# Tuning a minibinder against a Cupriavidus universal stress protein

The target was a universal stress protein from Cupriavidus, or possibly one domain of it. The site lay across the end of a strand, nearby loops and several helices, and the binder was a 66-residue, three-helix miniprotein. All structures and effects described here came from computation, not experiment.

Target sequence: MTIVVLPSDGSPYSIRAARRLVSPGLFERPLEVHLVHAFPDISGRAQAYFSKPQIDQWANEAADNAFQAIRPLLKAAHCAVTEHACIGEPAPRIVDVVLACRADVIVMGTHGRGAFLSAVLGSVAARVLASSPVPVLLVPKHHGHD

Starting binder: MSDDYSIAEKIDALYNTVKSSKLTKEKKRMALRVIKDLAEELRDSSPDLYREAMRKIRELERELNQ

Here is the predicted structure of the unmutated complex.
């Protein structure tokens, strides 16, 4: 059994990471997969306009959207799946899940959603590499069709 | 300044919420105000992030003002 944390923001990069994870021969089966989405903590000025339950609902909706395309890939691969909808900075929340489930590895894309798509490595991936207590498998952009 | 990527992530999350949720126009305008406040924190420290935030702001303004 391999216990994997799979961060997802719904981007093509996170979906590609999920496809690589379930590729035959990559990890010892069965897979226990922990999907993680971190919704930013917007509570400061947003509290003047929105209730905490509403902000929590947005975080859950964002996680649901991020996981939508990945769920069937994991189901087809017969993974045991736990979903984590977190609020806060992505890298610390990802590491929290790693520690809580005693994950063997983090599998993630090199990039996510954001303004710096031309960068070699996205800011979340860089922060995860700097703080992860376990190996990180980074799935890069493909040249050509995936 | 040191949290510019964090500010950009908050802007993106609110932008996506406005685009995908069934908020009233009033609530969408309030979310837009929060996005504008966050964007101002980027103006001097991260001009490229500020420019992207302003693009999102202008898009939302057009949709809300119809």
């Amino acid at each position: 059994m391999t216990i994997v944390v799979l961060p997802s923001d719904g981007s093509p990069y996170s979906i590609r990471a999920a496809r690589r994870l379930v590729s035959p021969g990559l990890f010892e089966r069965p897979l226990e997969v922990h999907l993680v989405h971190a919704f930013p903590d917007i509570s400061g000025r947003a509290q003047a306009y929105f209730s905490k339950p509403q902000i929590d609902q947005w975080a859950n909706e964002a996680a649901d959207n991020a996981f939508q395309a990945i769920r069937p890939l994991l189901k087809a691969a017969h993974c045991a799946v736990t979903e984590h909808a977190c609020i806060g900075e992505p890298a610390p929340r990802i590491v929290d899940v790693v520690l809580a489930c005693r994950a063997d590895v983090i599998v993630m894309g090199t990039h996510g959603r954001g303004a710096f798509l031309s960068a070699v490595l996205g800011s979340v991936a860089a922060r995860v590499l700097a703080s992860s207590p376990v190996p990180v498998l980074l799935v890069p952009k493909h040249h050509g069709h995936d | 300044m040191s949290d510019d990527y964090s500010i950009a992530e908050k802007i993106d999350a609110l932008y996506n919420t406005v685009k995908s949720s069934k908020l009233t126009k009033e609530k969408k305008r309030m979310a837009l105000r929060v996005i504008k406040d966050l964007a101002e924190e980027l103006r001097d420290s991260s001009p490229d992030l500020y420019r992207e935030a302003m693009r999102k702001i202008r898009e939302l303004e057009r949709e809300l003002n119809q």

Each variant was built on the best design so far, the incumbent, and compared with it.

## Helix 1 and helix 3

The first variant combined Ser6 to Glu with Leu49 to Tyr. Ser6 had hydrogen-bonded to the target's Glu89, and Leu49 had rested on its Ala115 and Phe116. All told, the variant was predicted to bind no differently, and the incumbent stayed. Glu6 sat against Glu89 despite their like charges, while the new tyrosine touched only Phe116. Either both swaps were tolerated or their effects cancelled.

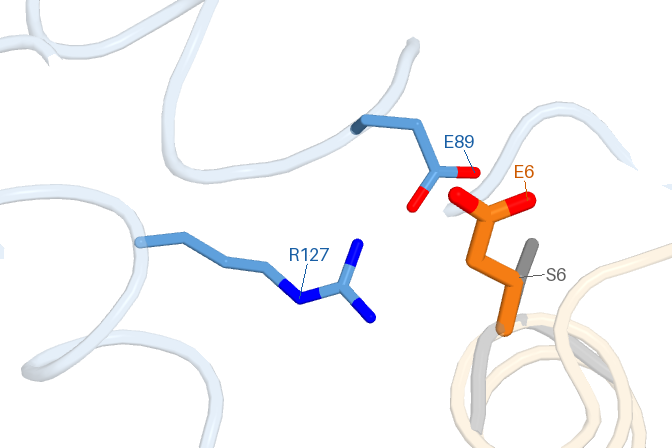
Ser6 to Glu near the target's Glu89 and Arg127, with the old side chain gray, the new one orange and target residues blue. Throughout, dashed lines are the polar contacts of just the one model drawn; the text follows the consensus of the predictions, so the two can differ.

Next came Lys10 to Ala with Leu14 to His. Both original residues had touched the target's Ile42, and Lys10 also reached its Pro40. When these swaps went in, predicted affinity fell sharply, and they were dropped. The binder could no longer be placed reliably. Shortening one side chain and making the other polar may have stripped the nonpolar cover from Ile42.

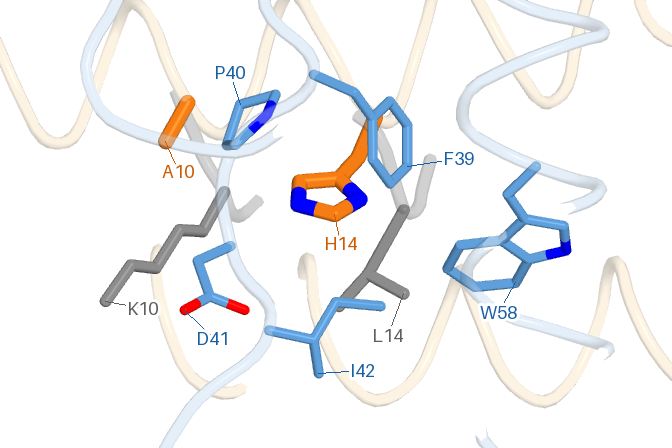
Lys10 to Ala and Leu14 to His, with the target's Phe39, Pro40, Ile42 and Trp58.

Glu52 to Asp shortened a helix 3 residue that had no consistent contact with the target. Judged against the incumbent, it made no real change to predicted binding and was not kept. Asp52 also stayed clear, so the same charge on a shorter arm presumably went unnoticed.

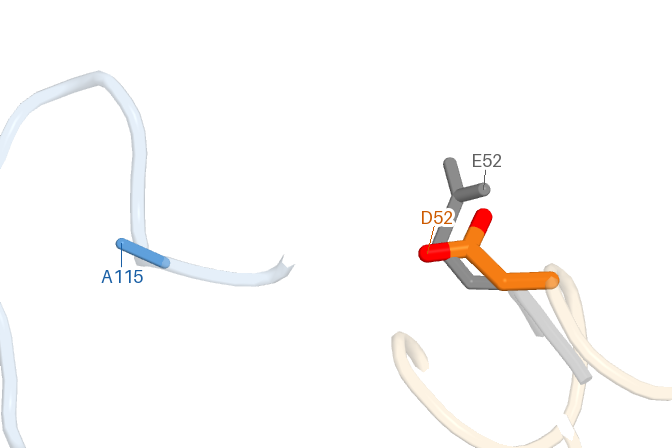
Glu52 to Asp, with the target's Ala115.

## Helix 2 against the target's Tyr49 and Phe50

Ala31 to Leu was paired with Ser46 to Ala. Ala31 had sat against the target's Phe50, while Ser46 lay in a loop off the interface. Within the binder, the pair decreased predicted affinity, so it was discarded. Leu31 met the target's Trp58 instead, Ala46 made no contact, and helix 1 traded some of its partners. The larger side chain may have nudged the binder out of position, though it was not tested alone.

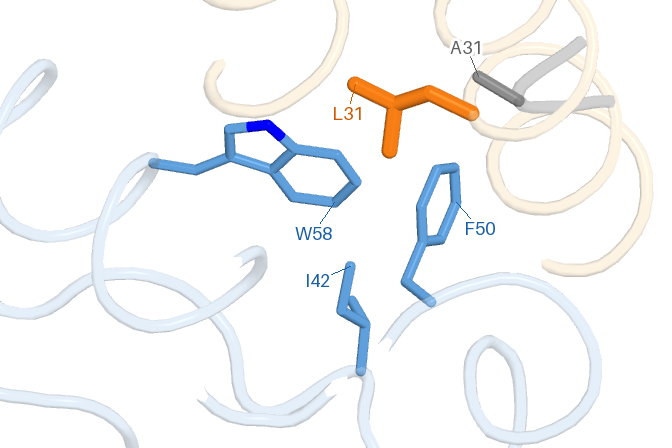
Ala31 to Leu, with the target's Ile42, Phe50 and Trp58.

Met30 to Lys put a charge on a residue that had leaned on the target's Tyr49. The change seemed to do nothing to modelled binding, and Met30 remained. Lys30 lay along both Tyr49 and Phe50, its carbon chain probably standing in for methionine's. The binder's Lys27 lost its hydrogen bond to the Tyr49 backbone at no evident net cost.

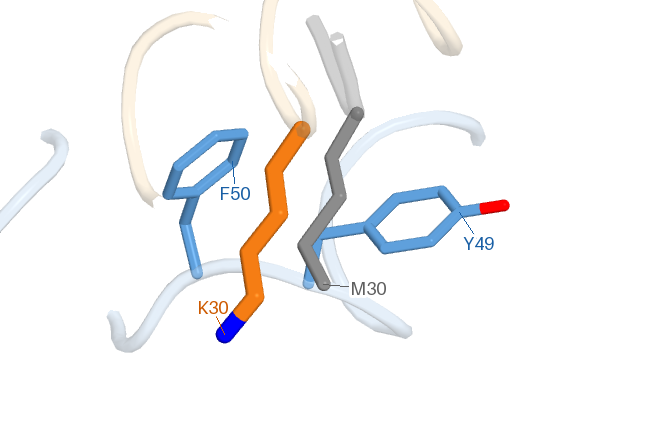
Met30 to Lys beside the target's Tyr49 and Phe50.

Lys27 to Gly removed the side chain of that hydrogen-bonding residue, which had also touched the target's Phe50. After this swap, the binder was expected to bind more loosely, and Lys27 stayed. The complex had no trustworthy arrangement. Since the hydrogen bond had looked dispensable, lost packing or glycine's tendency to loosen a helix seemed the likelier cause.

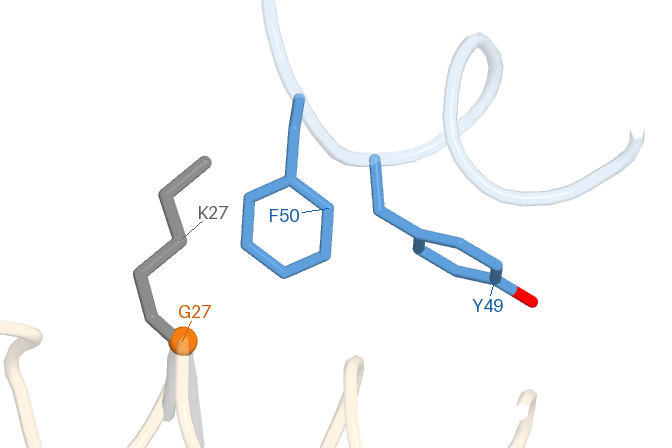
Lys27 to Gly, laid onto the earlier design's pose, with the target's Tyr49 and Phe50.

## Around the target's Pro40, Arg45 and Glu89

Glu9 to Val replaced an acid lying close to the target's equally negative Glu89. All told, this variant was predicted to bind about as before and was set aside. Val9 touched the target's Pro40, and nearby binder residues rearranged around its Phe116 and Val124. Removing the like charge was apparently not enough, or valine's poor fit in helices offset the benefit.

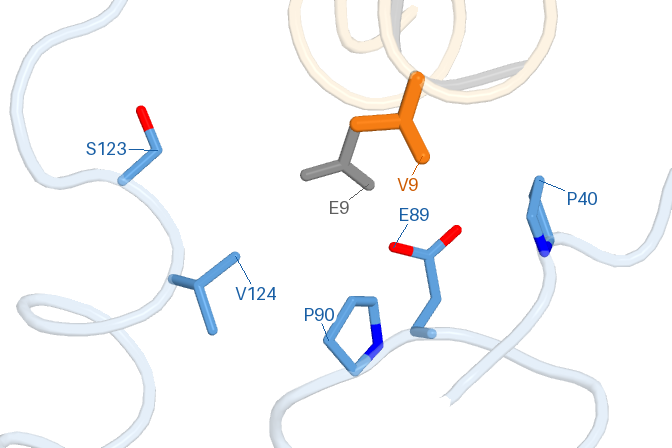
Glu9 to Val among the target's Pro40, Glu89, Pro90 and Val124.

Leu38 to Tyr changed a helix 2 residue that had made no lasting contact. When tyrosine went in, predicted affinity rose, and this variant became the incumbent. Tyr38 lay against the target's Arg45, and the binder's Ser21 gained a hydrogen bond to the target's Glu61. Aromatic rings pair well with arginine, and this one probably bridged a gap that leucine could not.

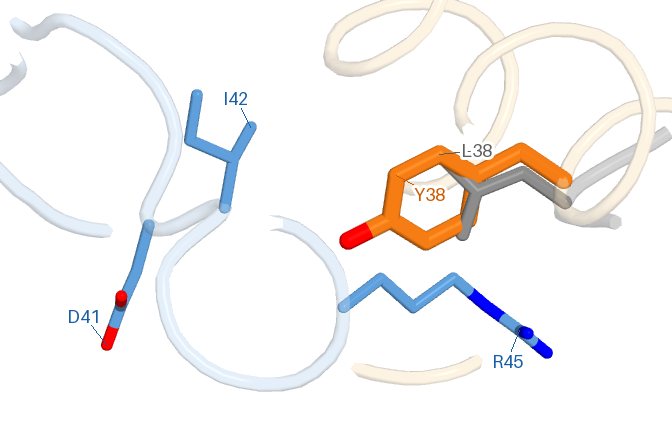
Leu38 to Tyr, with the target's Asp41, Ile42 and Arg45.

Glu9 to Met returned to the acid beside the target's Glu89. Judged against the new incumbent, it improved predicted binding and was carried forward. Met9 settled on the target's Pro90, and the Ser21 hydrogen bond disappeared. Valine had also removed the charge, albeit in the earlier background, so the benefit plausibly came from methionine's longer reach.

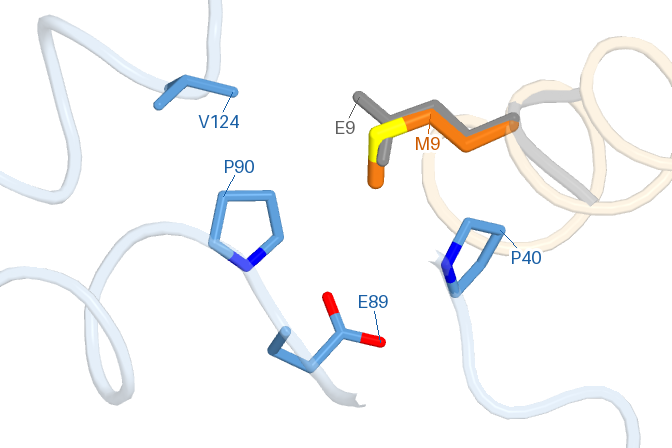
Glu9 to Met among the target's Pro40, Glu89, Pro90 and Val124.

Lys10 to Met was tried with Leu49 to Tyr. Lys10 had spanned the target's Pro40 and Ile42, while Leu49 now only grazed its Phe116. Together the swaps decreased predicted affinity and were rejected. Met10 held Ile42 but not Pro40, the tyrosine met Phe116, and the binder's Met30 slipped off the target's Phe50. That tyrosine had appeared in a neutral variant before, which cast suspicion on Met10 without proving it responsible.

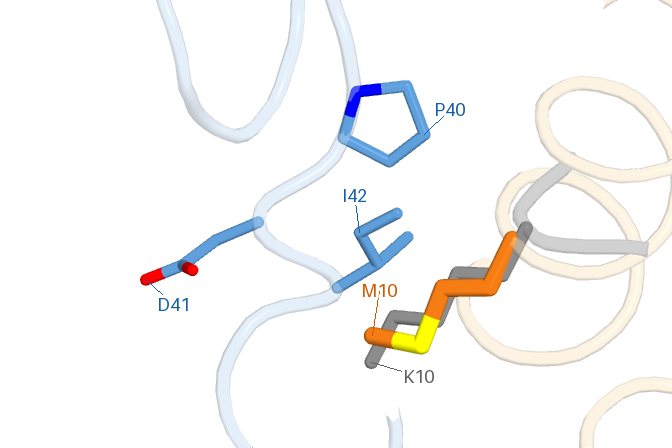
Lys10 to Met beside the target's Pro40, Asp41 and Ile42.

## Across the face of helices 1 and 2

Tyr5 to Asp came with Met30 to Leu. Tyr5 had rested on the target's Phe116, and Met30 on its Tyr49 and Phe50. The pair seemed to help modelled binding, and both swaps joined the incumbent. Asp5 only brushed the target's Ser123, while Leu30 kept methionine's partners. The contacts did not explain the gain. Leucine is less flexible, and an acid near a helix's start can stabilize it, but neither swap was isolated.

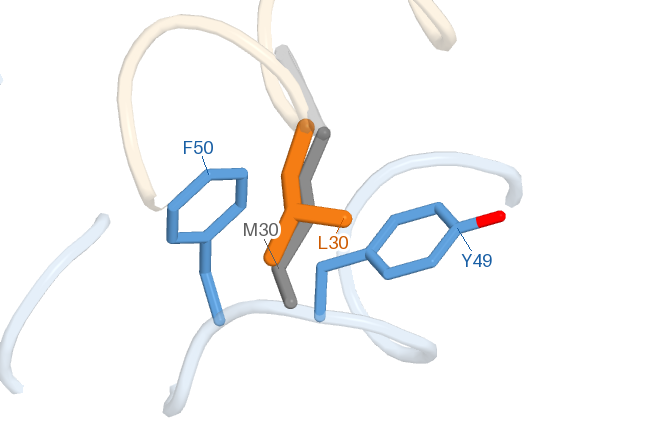
Met30 to Leu against the target's Tyr49 and Phe50.

Lys10 to Phe and Ala31 to His put rings where the binder had touched the target's Pro40 and Ile42, and its Phe50, respectively. After these swaps, the binder was expected to bind far more loosely, and neither was kept. No dependable binding arrangement emerged. Either ring could have been too bulky for its spot.

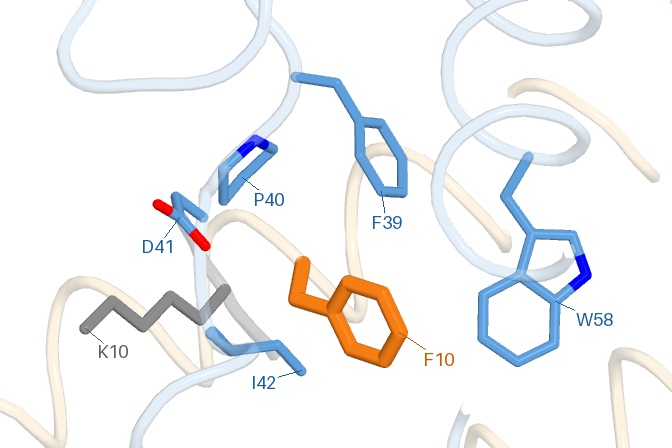
Lys10 to Phe, with the target's Phe39, Pro40, Ile42 and Trp58.

Asp12 to Lys was combined with Tyr38 to Phe. Asp12 had just skimmed the target's Arg113, and Tyr38 had lain on its Arg45. All told, the variant was predicted to bind more weakly, leaving the incumbent in place. Phe38 touched both Arg45 and the target's Ile42, while Lys12 pressed against Arg113. Putting two positive charges together could have outweighed the added packing, as could losing the tyrosine hydroxyl.

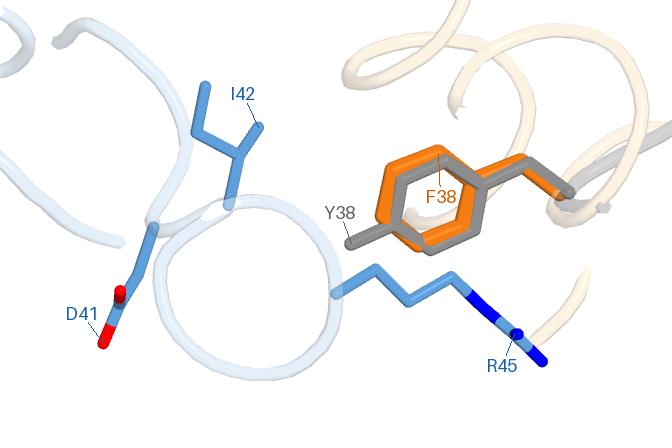
Tyr38 to Phe, with the target's Asp41, Ile42 and Arg45.

Lys10 to His came with Ala13 to Val. Both old residues had touched the target's Pro40, with Lys10 also on its Ile42 and Ala13 on its Phe39. When this pair went in, predicted affinity fell steeply, and it was dropped. His10 left Ile42 and hydrogen-bonded to the target's Glu89, while Val13 kept alanine's partners. The binder's Ala31 and Val34 came away from the target's Phe50 and Tyr49, suggesting that crowding under helix 1 had tilted the whole binder.

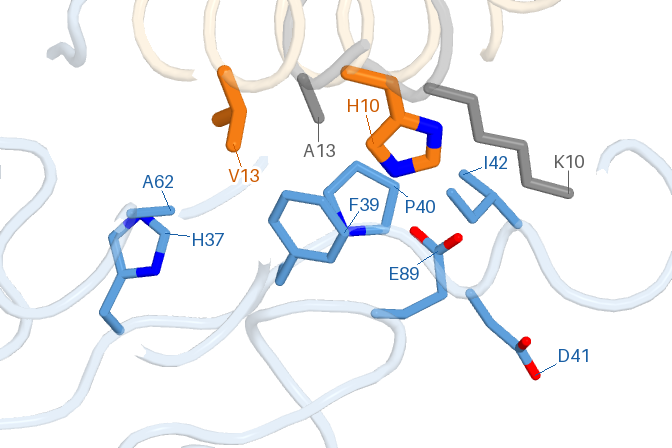
Lys10 to His and Ala13 to Val, with the target's Phe39, Pro40, Ile42 and Glu89.

## The target's Trp58 and the flanks of the site

Leu23 to Ala trimmed a binder loop residue that had rested on the target's Trp58. Judged against the incumbent, it greatly diminished predicted binding, so Leu23 stayed. Ala23 fell short of the target. The binder's Val18 and Lys27 moved onto Trp58, and Lys27 left the target's Phe50 and formed a salt bridge with its Glu61. Leucine had apparently been an anchor that these new contacts could not replace.

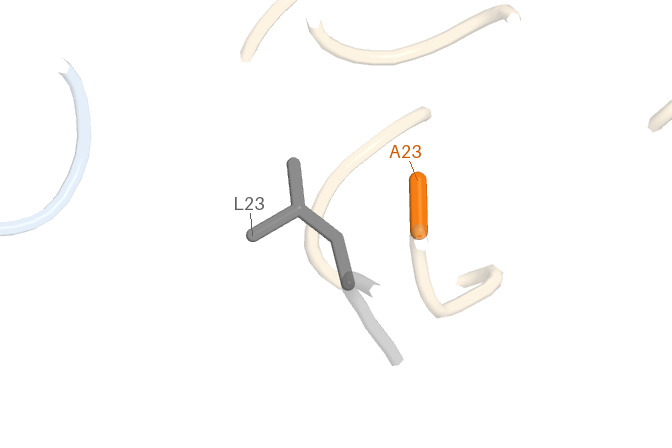
Leu23 to Ala, with the old binder laid onto the new pose and no target residue near enough to draw.

Met1 to Ser was paired with Thr17 to Val. Met1 had touched the target's Ser123 and Arg127, and Thr17 its Trp58. Within the binder, these swaps increased predicted affinity, and both were adopted. Ser1 made no regular contact, while Val17 reached the target's Phe39 as well as Trp58. Exchanging a hydroxyl for a methyl between two aromatic rings was a plausible source of the gain, although Ser1 may have contributed.

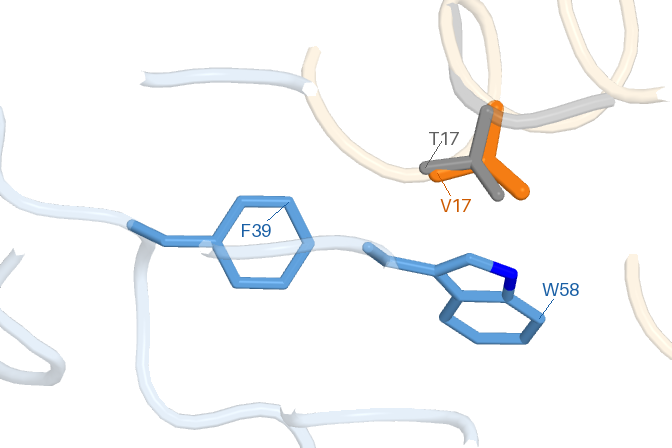
Thr17 to Val beside the target's Phe39 and Trp58.

Ala31 to Pro went in with Leu49 to Met, at residues touching the target's Phe50 and Phe116 respectively. The pair seemed to hurt modelled binding badly and was discarded. Both new residues kept those partners, but the binder's Leu23 lost the target's Trp58, and its Lys27 lost Phe50. Proline lacks the backbone hydrogen a helix needs, so it may have distorted helix 2 and displaced the preceding loop.

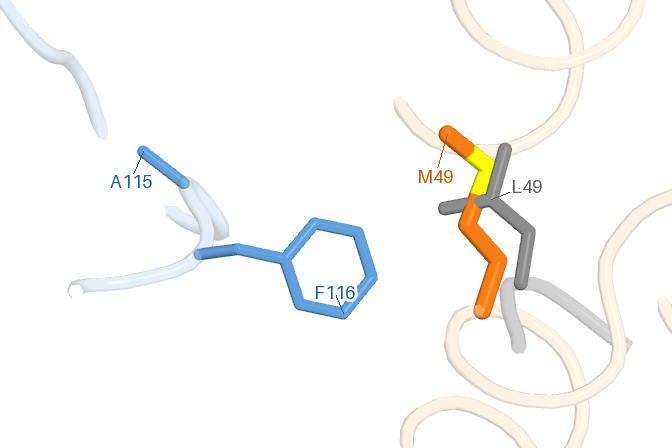
Leu49 to Met near the target's Ala115 and Phe116.

Glu52 to Asn removed the charge from a residue that still made no stable contact. After this swap, the binder was expected to bind as before, and the incumbent stood. Like aspartate earlier, Asn52 stayed off the target, which probably explained the indifference.

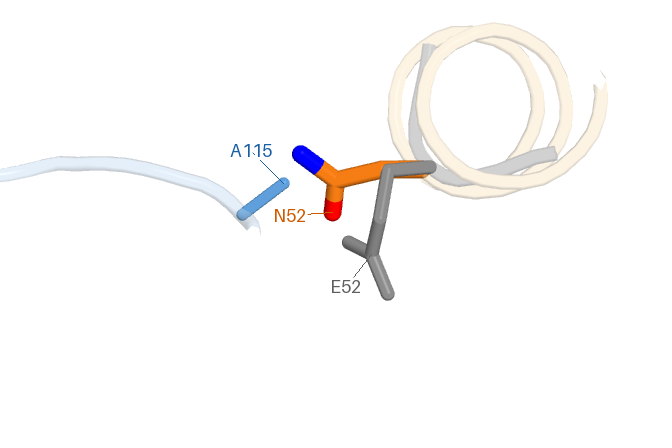
Glu52 to Asn, with the target's Ala115.

## What this target wants from a binder

The best design carried Met1 to Ser, Tyr5 to Asp, Glu9 to Met, Thr17 to Val, Met30 to Leu and Leu38 to Tyr. It was predicted to bind far better than the start, with a confidently modelled interface.

Final binder: SSDDDSIAMKIDALYNVVKSSKLTKEKKRLALRVIKDYAEELRDSSPDLYREAMRKIRELERELNQ

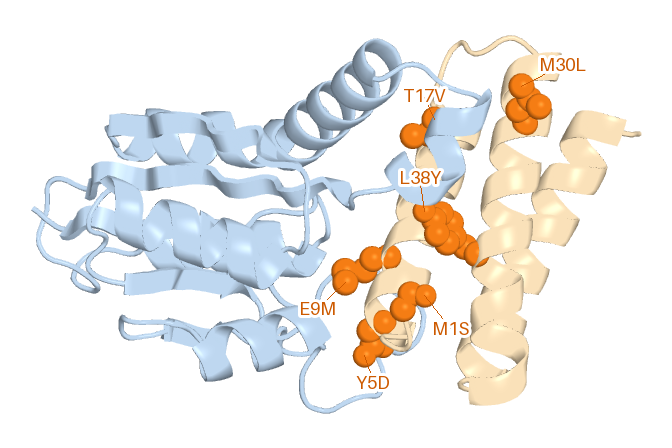
The final complex, with the target pale blue, the binder pale orange and side chains that differ from the start as orange spheres.

The predictions favored nonpolar cover for the target's exposed rings: the binder's Leu23 on Trp58, Val17 between Phe39 and Trp58, and Lys27, Leu30 and Ala31 around Phe50. Binder position 9 did best with a long, uncharged side chain reaching the target's Pro90. Position 38 suited tyrosine against the target's Arg45, which in the final model also formed a salt bridge with the binder's Glu41.

The models also favored keeping the binder's Lys10 and Leu14 over the target's Ile42, and small alanines at binder positions 13 and 31, though that evidence came entirely from paired swaps. Binder position 52 was indifferent to the polar swaps tried. What the predictions argued against was trimming Leu23 or Lys27 and, more tentatively, putting rings at position 10, bulk at 13 or 31, proline in helix 2, or a positive charge beside the target's Arg113.